# A nanobody interface with dihydroneopterin aldolase, edit by edit

The target is dihydroneopterin aldolase from Alphaproteobacteria: MTTRDRIFVRDFVLPAEIGIYGHEFGRTQKVRFNVTVELAGSTRGARDLTTVMSYDIVTDAIRAILARGHIQFVEMLAEEIADAVLADERAACVHVRVEKLEIIDGGVGVEIVRERRAPGG

The starting binder is a nanobody (VHH): QVQLQESGGGLVQAGGSLRLSCAASGSIGSIIFMGWYRQAPGKQREFVAISLKKSTAYAGSVKGRFTISRDNAKNTVYLQMNSLEPEDTAVYYCNVMDLDGRYWGQGTQVTVSA

This is the structural model for those sequences.
Amino acid sequence: MTTRDRIFVRDFVLPAEIGIYGHEFGRTQKVRFNVTVELAGSTRGARDLTTVMSYDIVTDAIRAILARGHIQFVEMLAEEIADAVLADERAACVHVRVEKLEIIDGGVGVEIVRERRAPGG
Amino acid sequence: QVQLQESGGGLVQAGGSLRLSCAASGSIGSIIFMGWYRQAPGKQREFVAISLKKSTAYAGSVKGRFTISRDNAKNTVYLQMNSLEPEDTAVYYCNVMDLDGRYWGQGTQVTVSA
């Protein structure tokens, strides 16, 4: 069996300073985040706080990235989220979807998948 | 509306300590983060420290010397600044983000003399 346990953050909406057009600076717009993390290990045996800690790591990573300043591209935001999540060794793979919600009546954005690369192969 | 009141700045000799406070008032809803930024003369505003829901983060230049903490009952964030150096001289700004936007305080001057 090679399936991995997953944690996720679904439809997490925050105000973000994002975009390259002049009218997007100095203000926020709603951005929707969907992040699924495939865990490297199993929580076999005892119950613990892994799920609570892991999902908080993801939401706090998003908050920290938004706090640093204005982000030009949704692609950059998605990559930074993936990198922040994969810095935790418990994460084997991360799926990140970032959607701007104020461009159309719906969402536009990017979706990426990034895997932890095994060193030395 | 969130209103921010900073205090605690001043003049201090190198090696000294200061504690900054920032009280948030008004329509305080779901706060996403509270933090501190600084701006030295002629430089861009830079990140110092942030209090998130479950964690904190620091700029590399202040890690180990500065400590951010939060009193949720008072909606107040603190920055304990130890081992101050002249390069820490700046106006320190409180920053809060909630679901409606991002808010800045007016700033408090910190001056560290050699």
């Amino acid at each position: 069996m090679t399936t991995r346990d997953r944690i996720f953050v679904r439809d997490f909406v925050l105000p973000a300073e994002i975009g390259i057009y002049g009218h997007e600076f100095g203000r926020t717009q709603k951005v929707r985040f969907n992040v699924t993390v495939e865990l490297a290990g199993s929580t076999r045996g005892a119950r613990d706080l892994t799920t609570v800690m892991s999902y908080d790591i993801v939401t706090d990573a998003i908050r920290a990235i938004l706090a640093r300043g204005h982000i030009q591209f949704v692609e950059m935001l998605a990559e930074e989220i993936a990198d922040a999540v994969l810095a935790d060794e418990r994460a084997a793979c991360v799926h990140v979807r970032v959607e701007k919600l104020e461009i159309i009546d719906g969402g536009v954005g990017v979706e990426i998948v990034r895997e932890r690369r095994a060193p030395g192969g | 509306q969130v209103q921010l009141q900073e205090s605690g700045g001043g003049l201090v000799q190198a090696g000294g300590s200061l504690r900054l406070s920032c009280a948030a008032s008004g329509s305080i809803g779901s706060i996403i983060f509270m933090g501190w930024y600084r701006q030295a003369p002629g430089k861009q505003r830079e990140f110092v420290a942030i209090s998130l829901k479950k964690s904190t983060a620091y700029a590399g230049s202040v890690k180990g010397r500065f400590t951010i903490s939060r009193d949720n009952a008072k909606n107040t964030v603190y920055l304990q600044m130890n081992s101050l150096e002249p390069e820490d001289t700046a106006v320190y700004y409180c920053n809060v983000m909630d679901l409606d936007g991002r808010y800045w305080g007016q700033g408090t001057q910190v001056t560290v003399s050699a």

The site on the target includes a helical stretch bearing D56, D60, R63, A64, L66, A67 and R68, along with strand residues V13, L14, P15 and K30 and loop residues E17 and T28. The nanobody's CDR2 lies along the helix, while CDR1 and CDR3 reach both the helix and the strand. Numbering is sequential along each chain and follows no antibody scheme.

All structures and binding effects here are computed rather than measured, so they may be mistaken. Each mutant is made from the best design so far and compared with it.

## CDR2 and the acidic part of the helix

The first mutant is K53E. The binder's K53 hydrogen-bonds through its backbone to the target's D60 and rests against the target's R63, bringing like charges close together. The edit is predicted to diminish binding. The mutant cannot be placed reliably on the target, so its contacts are unknown. Glutamate might seem a natural partner for R63, but it would also bring negative charge near D60, which may cost more than it gains.

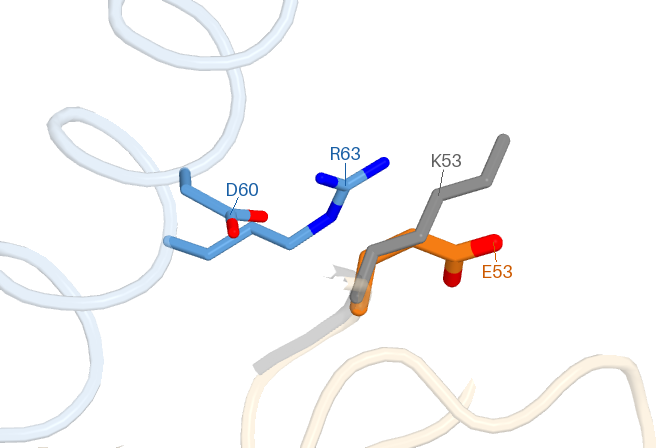
K53E beside the target's D60 and R63, with the old side chain in gray, the new one in orange and target residues in blue. Dashes in these pictures mark polar contacts in a single prediction; some don't hold up in repeat predictions, and the text doesn't count them.

S55K/G101F changes CDR2 and CDR3 together. S55 hydrogen-bonds to the target's D60 through both backbone and side chain, while G101 only grazes the target's T28. This mutant is a far poorer predicted binder, with no dependable bound structure. Losing the serine hydroxyl could matter, as could replacing a flexible glycine with a bulky ring, but the two effects cannot be separated.

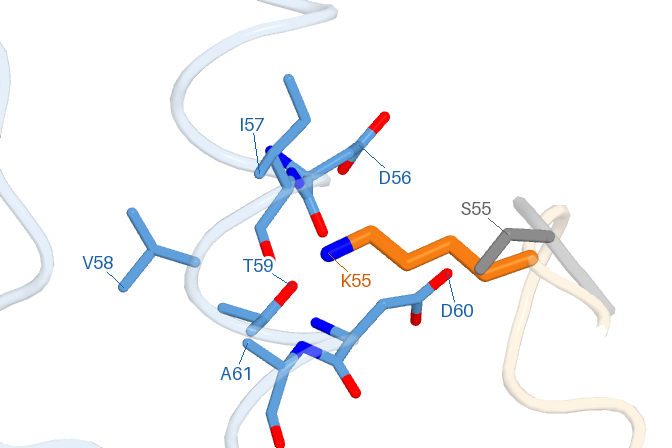
S55K, laid onto the earlier design's pose, with target residues D56 through A61.

## CDR3 and the surface around A67

D98T alters a CDR3 aspartate that makes only glancing contact with the target's P15. The result is a poorer predicted binder whose position on the target is uncertain. The contacts do not explain this, though the aspartate may help shape its own loop.

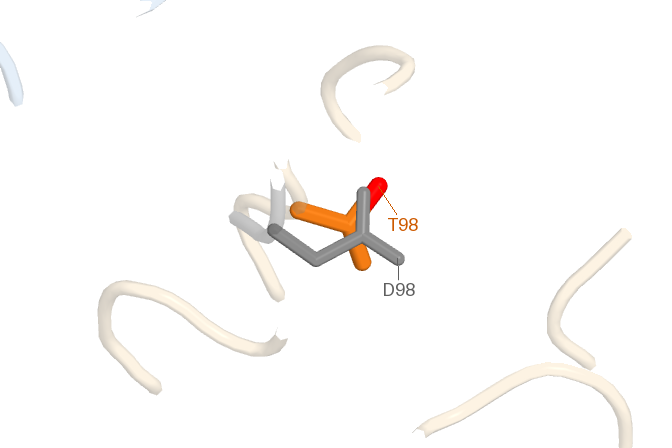
D98T, with no target residue close enough to be drawn.

Further along CDR3 comes R102Y. The arginine forms a salt bridge with the target's E17, and it both leans on the target's A67 and hydrogen-bonds to that residue's backbone. Tyrosine is predicted to diminish binding greatly, and no trustworthy arrangement of the complex emerges. The edit changes both charge and shape; one possibility is that a broad, rigid ring fits badly where a flexible chain lies.

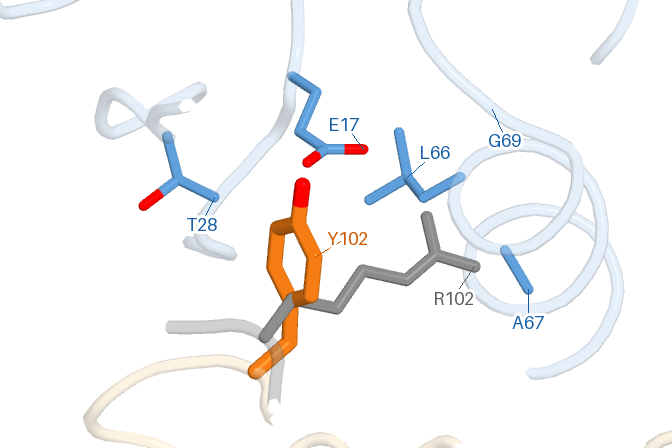
R102Y, laid onto the earlier design's pose, among the target's E17, T28, L66 and A67.

F33L/R102F replaces the same arginine together with F33, a CDR1 residue that also sits against the target's A67. The pair makes a much poorer predicted binder, again without a reliable placement. That is consistent with a ring being unsuitable at position 102, although the smaller side chain at 33 could also be responsible.

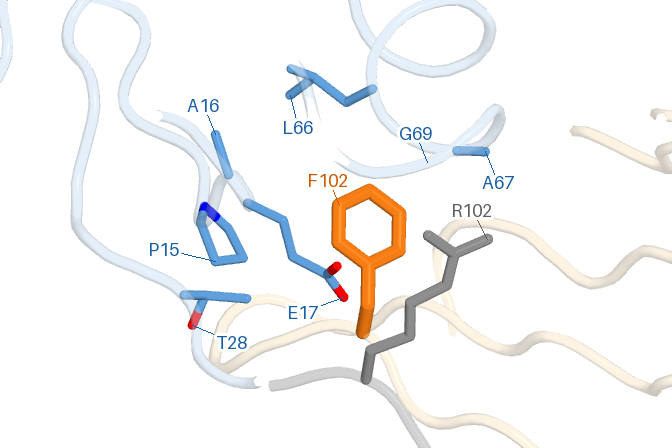
R102F with nearby target residues, including P15, E17, T28 and A67.

In F33H/L52M, the phenylalanine over A67 changes along with L52, which nestles against the target's D60, R63 and A64. These edits are predicted to diminish binding sharply, and the new contacts cannot be determined. Histidine is more polar than phenylalanine and methionine more flexible than leucine, so either might loosen the nonpolar cover over the helix.

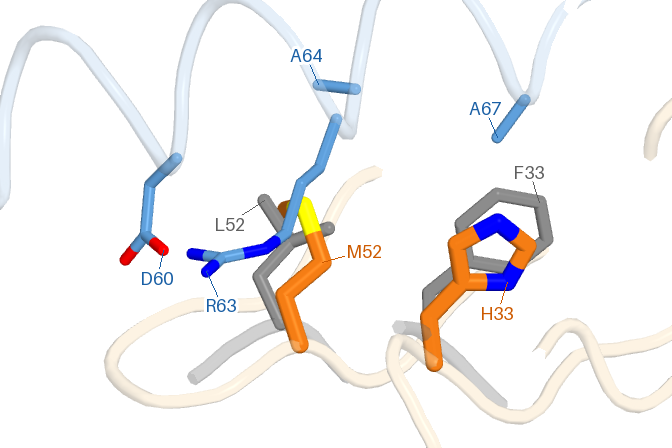
F33H/L52M facing the target's D60, R63, A64 and A67.

I50V removes a single carbon from another binder side chain in contact with the target's A67. This mutant is a better predicted binder and replaces the starting sequence as the best design so far. V50 still touches A67, and elsewhere the binder's F33 now meets the target's L66, while framework residue F47 meets the target's R68. The smaller side chain probably lets its neighbors settle closer to the helix.

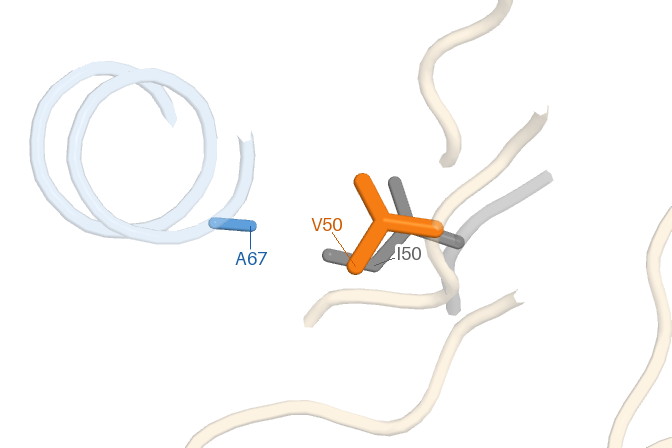
I50V next to the target's A67.

## CDR1 and CDR2 across the strand and helix

With V50 in place, the next mutant is I32V/A57N. I32 in CDR1 lies against the target's L14, P15 and R63, whereas A57 in CDR2 has no lasting contact with the target. Together the edits are predicted to boost binding, and both are carried forward. V32 keeps L14 and R63 but gives up P15, and N57 gains a hydrogen bond to the target's R68. An amide oxygen is a good acceptor for arginine, so that bond is a plausible source of the gain, but this mutant alone cannot divide the credit.

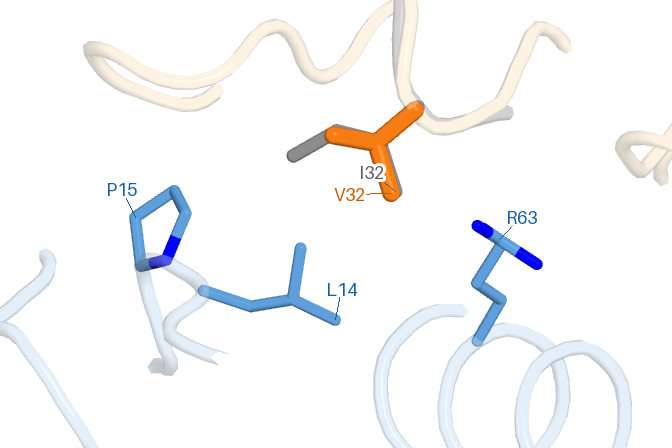
I32V beside the target's L14, P15 and R63.

K54N changes a lysine that rests on the target's D56 and hydrogen-bonds through its backbone to the target's D60. Predicted binding is about the same, and K54 stays. Asparagine preserves both contacts, which suggests that the backbone matters more here than the positive charge.

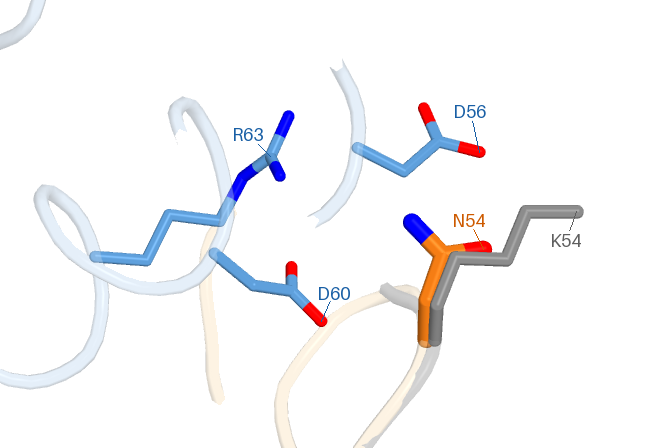
K54N near the target's D56, D60 and R63.

V32I/N57F revisits the valine that touches the target's L14 and R63 and the asparagine bonded to the target's R68. It is a far poorer predicted binder. I32 regains P15, and the binder's K54 picks up a salt bridge with the target's D56, but F57 makes no consistent contact. Phenylalanine cannot supply the amide's hydrogen bond, and its bulk may be awkward here, although the accompanying edit leaves the cause open.

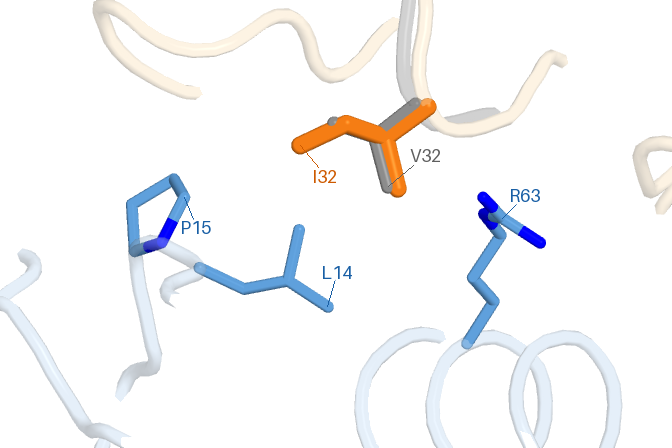
V32I with the target's L14, P15 and R63.

## Side chains facing E17, R63 and D56

R102I returns to CDR3. In the best design so far, R102 pairs with the target's E17, lies against A67 and hydrogen-bonds to the backbones of L66 and A67. Isoleucine is predicted to diminish binding. It touches the target's E17 and T28, with no salt bridge and no hold on the helix. Its fit apparently does not make up for what is lost, perhaps because branching next to the backbone restricts how it can sit.

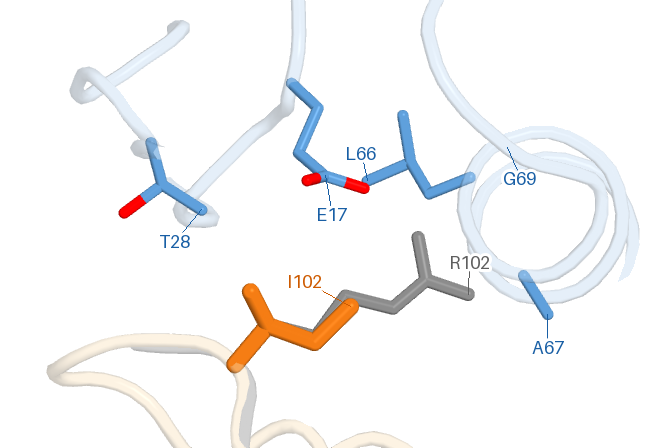
R102I among the target's E17, T28, L66 and A67.

K53I puts a nonpolar residue in place of the lysine that lies along the target's R63 and bonds through its backbone to D60. This gives a poorer predicted binder. Both contacts persist, so they do not account for the loss. Lysine's positive charge may be useful near the acidic part of the helix, which would also fit K53E.

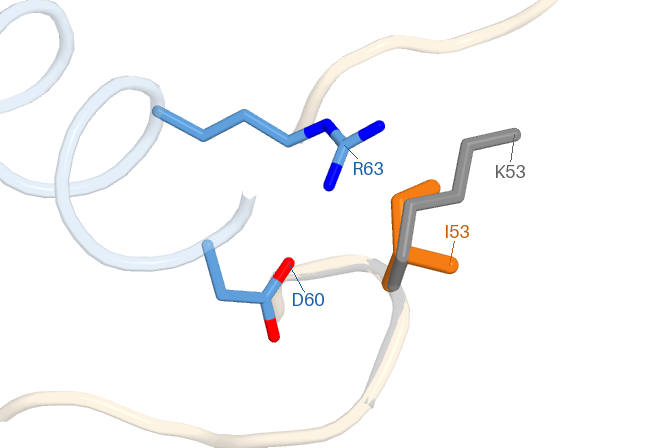
K53I beside the target's D60 and R63.

V32I/K54Y combines a change at V32, against the target's L14 and R63, with one at K54, which contacts the target's D56 and D60. The pair leaves predicted binding essentially unchanged, and neither edit is kept. I32 again reaches P15. Y54 retains the D56 contact and the backbone bond while also resting against D60. The added contacts seem to bring little, unless the edits offset each other.

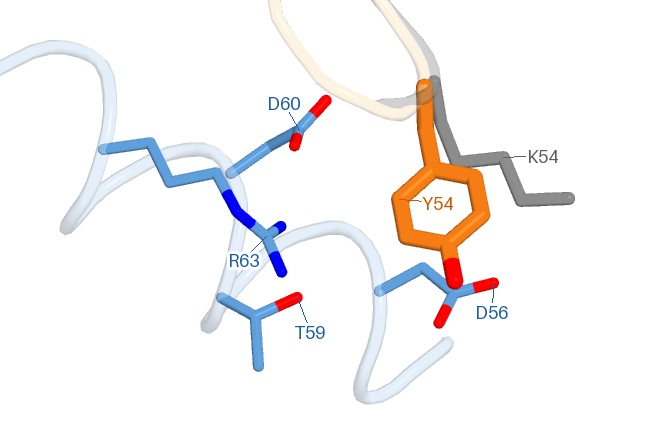
K54Y with the target's D56, T59, D60 and R63.

K54Y alone changes that same lysine beside D56 and D60 while leaving V32 in place. It is neither a better nor a poorer predicted binder to any clear degree, so K54 remains. The tyrosine makes the same contacts as in the double mutant, and the similar outcomes imply that V32I is close to neutral. This points to position 57 as the likelier cause of both the gain with I32V/A57N and the large loss with V32I/N57F.

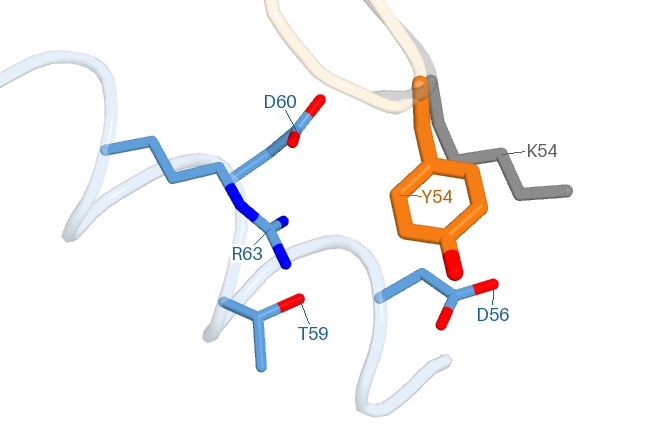
K54Y as a single edit, near the target's D56, T59, D60 and R63.

## The strand and the charged residues around it

V32K/L99M alters two binder residues facing the strand. V32 contacts the target's L14 and R63, and L99 in CDR3 just brushes the target's V13, L14 and P15. The combination is predicted to diminish binding by a wide margin. K32 keeps only L14, M99 settles on P15, and the binder's N57 gains contact with A64. Meanwhile, the binder's F33 loses the target's L66, and K53 loses R63. A lysine between nonpolar L14 and positive R63 could disturb the fit along the helix, though a contribution from L99M cannot be excluded.

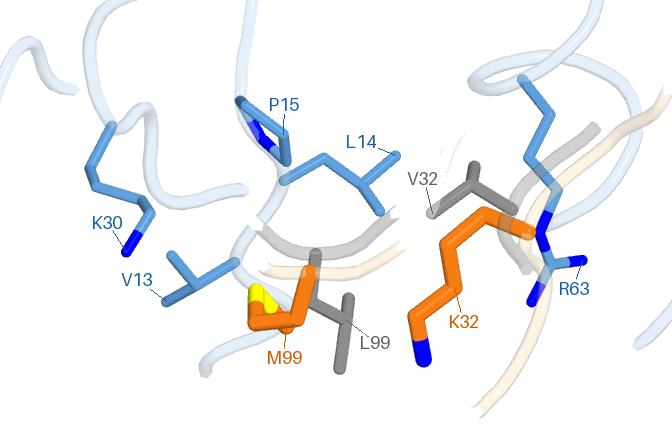
V32K/L99M with the target's V13, L14, P15, K30 and R63.

R102L again replaces the arginine that links the target's E17 to the backbone of L66 and A67. The mutant is a better predicted binder and becomes the best design so far. L102 lies against E17, without the salt bridge or the hydrogen bonds, so those are evidently dispensable. The contacts alone do not explain the gain, but shape may. Leucine branches farther from the backbone than isoleucine and is smaller than tyrosine or phenylalanine. It may fit the nonpolar stem of E17 while avoiding the cost of stripping water from an arginine.

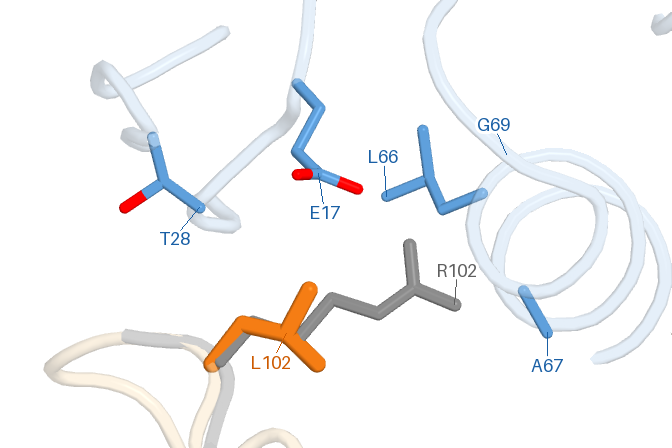
R102L among the target's E17, T28, L66 and A67.

With L102 carried forward, K53R exchanges one positive side chain for another at the position that contacts the target's D60 and R63. The edit is predicted to diminish binding and is not kept. R53 maintains both contacts but brings its charge close to R63, so repulsion is a likely reason. Taken with K53E and K53I, this suggests that lysine offers a useful positive charge in a form that R63 accommodates more easily.

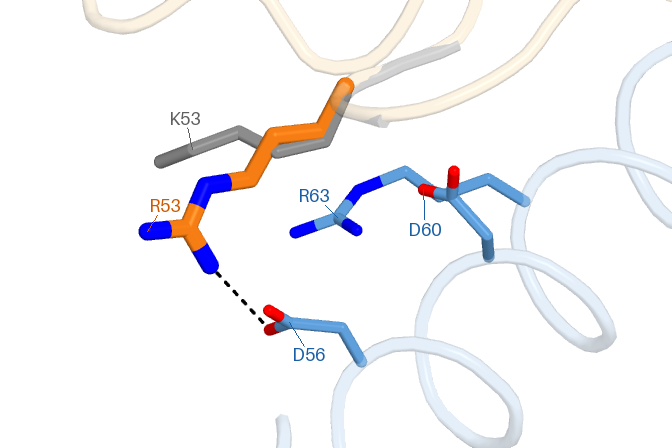
K53R near the target's D56, D60 and R63.

## The interface as a whole

The best design overall carries I32V/I50V/A57N/R102L: QVQLQESGGGLVQAGGSLRLSCAASGSIGSIVFMGWYRQAPGKQREFVAVSLKKSTNYAGSVKGRFTISRDNAKNTVYLQMNSLEPEDTAVYYCNVMDLDGLYWGQGTQVTVSA

It is a far better predicted binder than the starting nanobody, and its interface is modelled with confidence. In this complex, the backbone of the binder's L99 hydrogen-bonds to the target's K30. The bond from N57 to R68 is no longer among the steady contacts, so it remains a tentative explanation for the earlier gain.

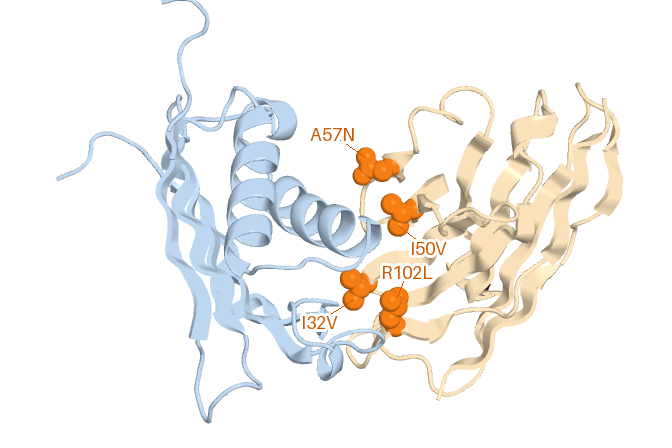
The whole final complex, with the target in pale blue, the binder in pale orange and the side chains that differ from the start as orange spheres.

The predictions favor a binder that meets the target's helix with hydrogen bonds at one end and close nonpolar contact at the other. The backbone of binder residues 53 to 55 and the hydroxyl of S55 hold the target's D60, with L52 alongside. The binder's F33, F47 and V50 cover the target's L66 to R68, and Y37 hydrogen-bonds to the backbone of A67. On the strand side, V32, M97 and L99 engage the target's L14, P15 and K30.

Among the side chains tried, the predictions favor valine at binder position 50, lysine at 53, aspartate at 98, leucine at 102 and probably asparagine at 57. Position 32 appears to accept valine or isoleucine, and position 54 accepts lysine, asparagine or tyrosine. They argue against glutamate, isoleucine or arginine at 53 and against isoleucine or tyrosine at 102. Lysine at 32 or 55, phenylalanine at 57, 101 or 102, leucine or histidine at 33, and methionine at 52 or 99 also call for caution, although each was seen only alongside another edit.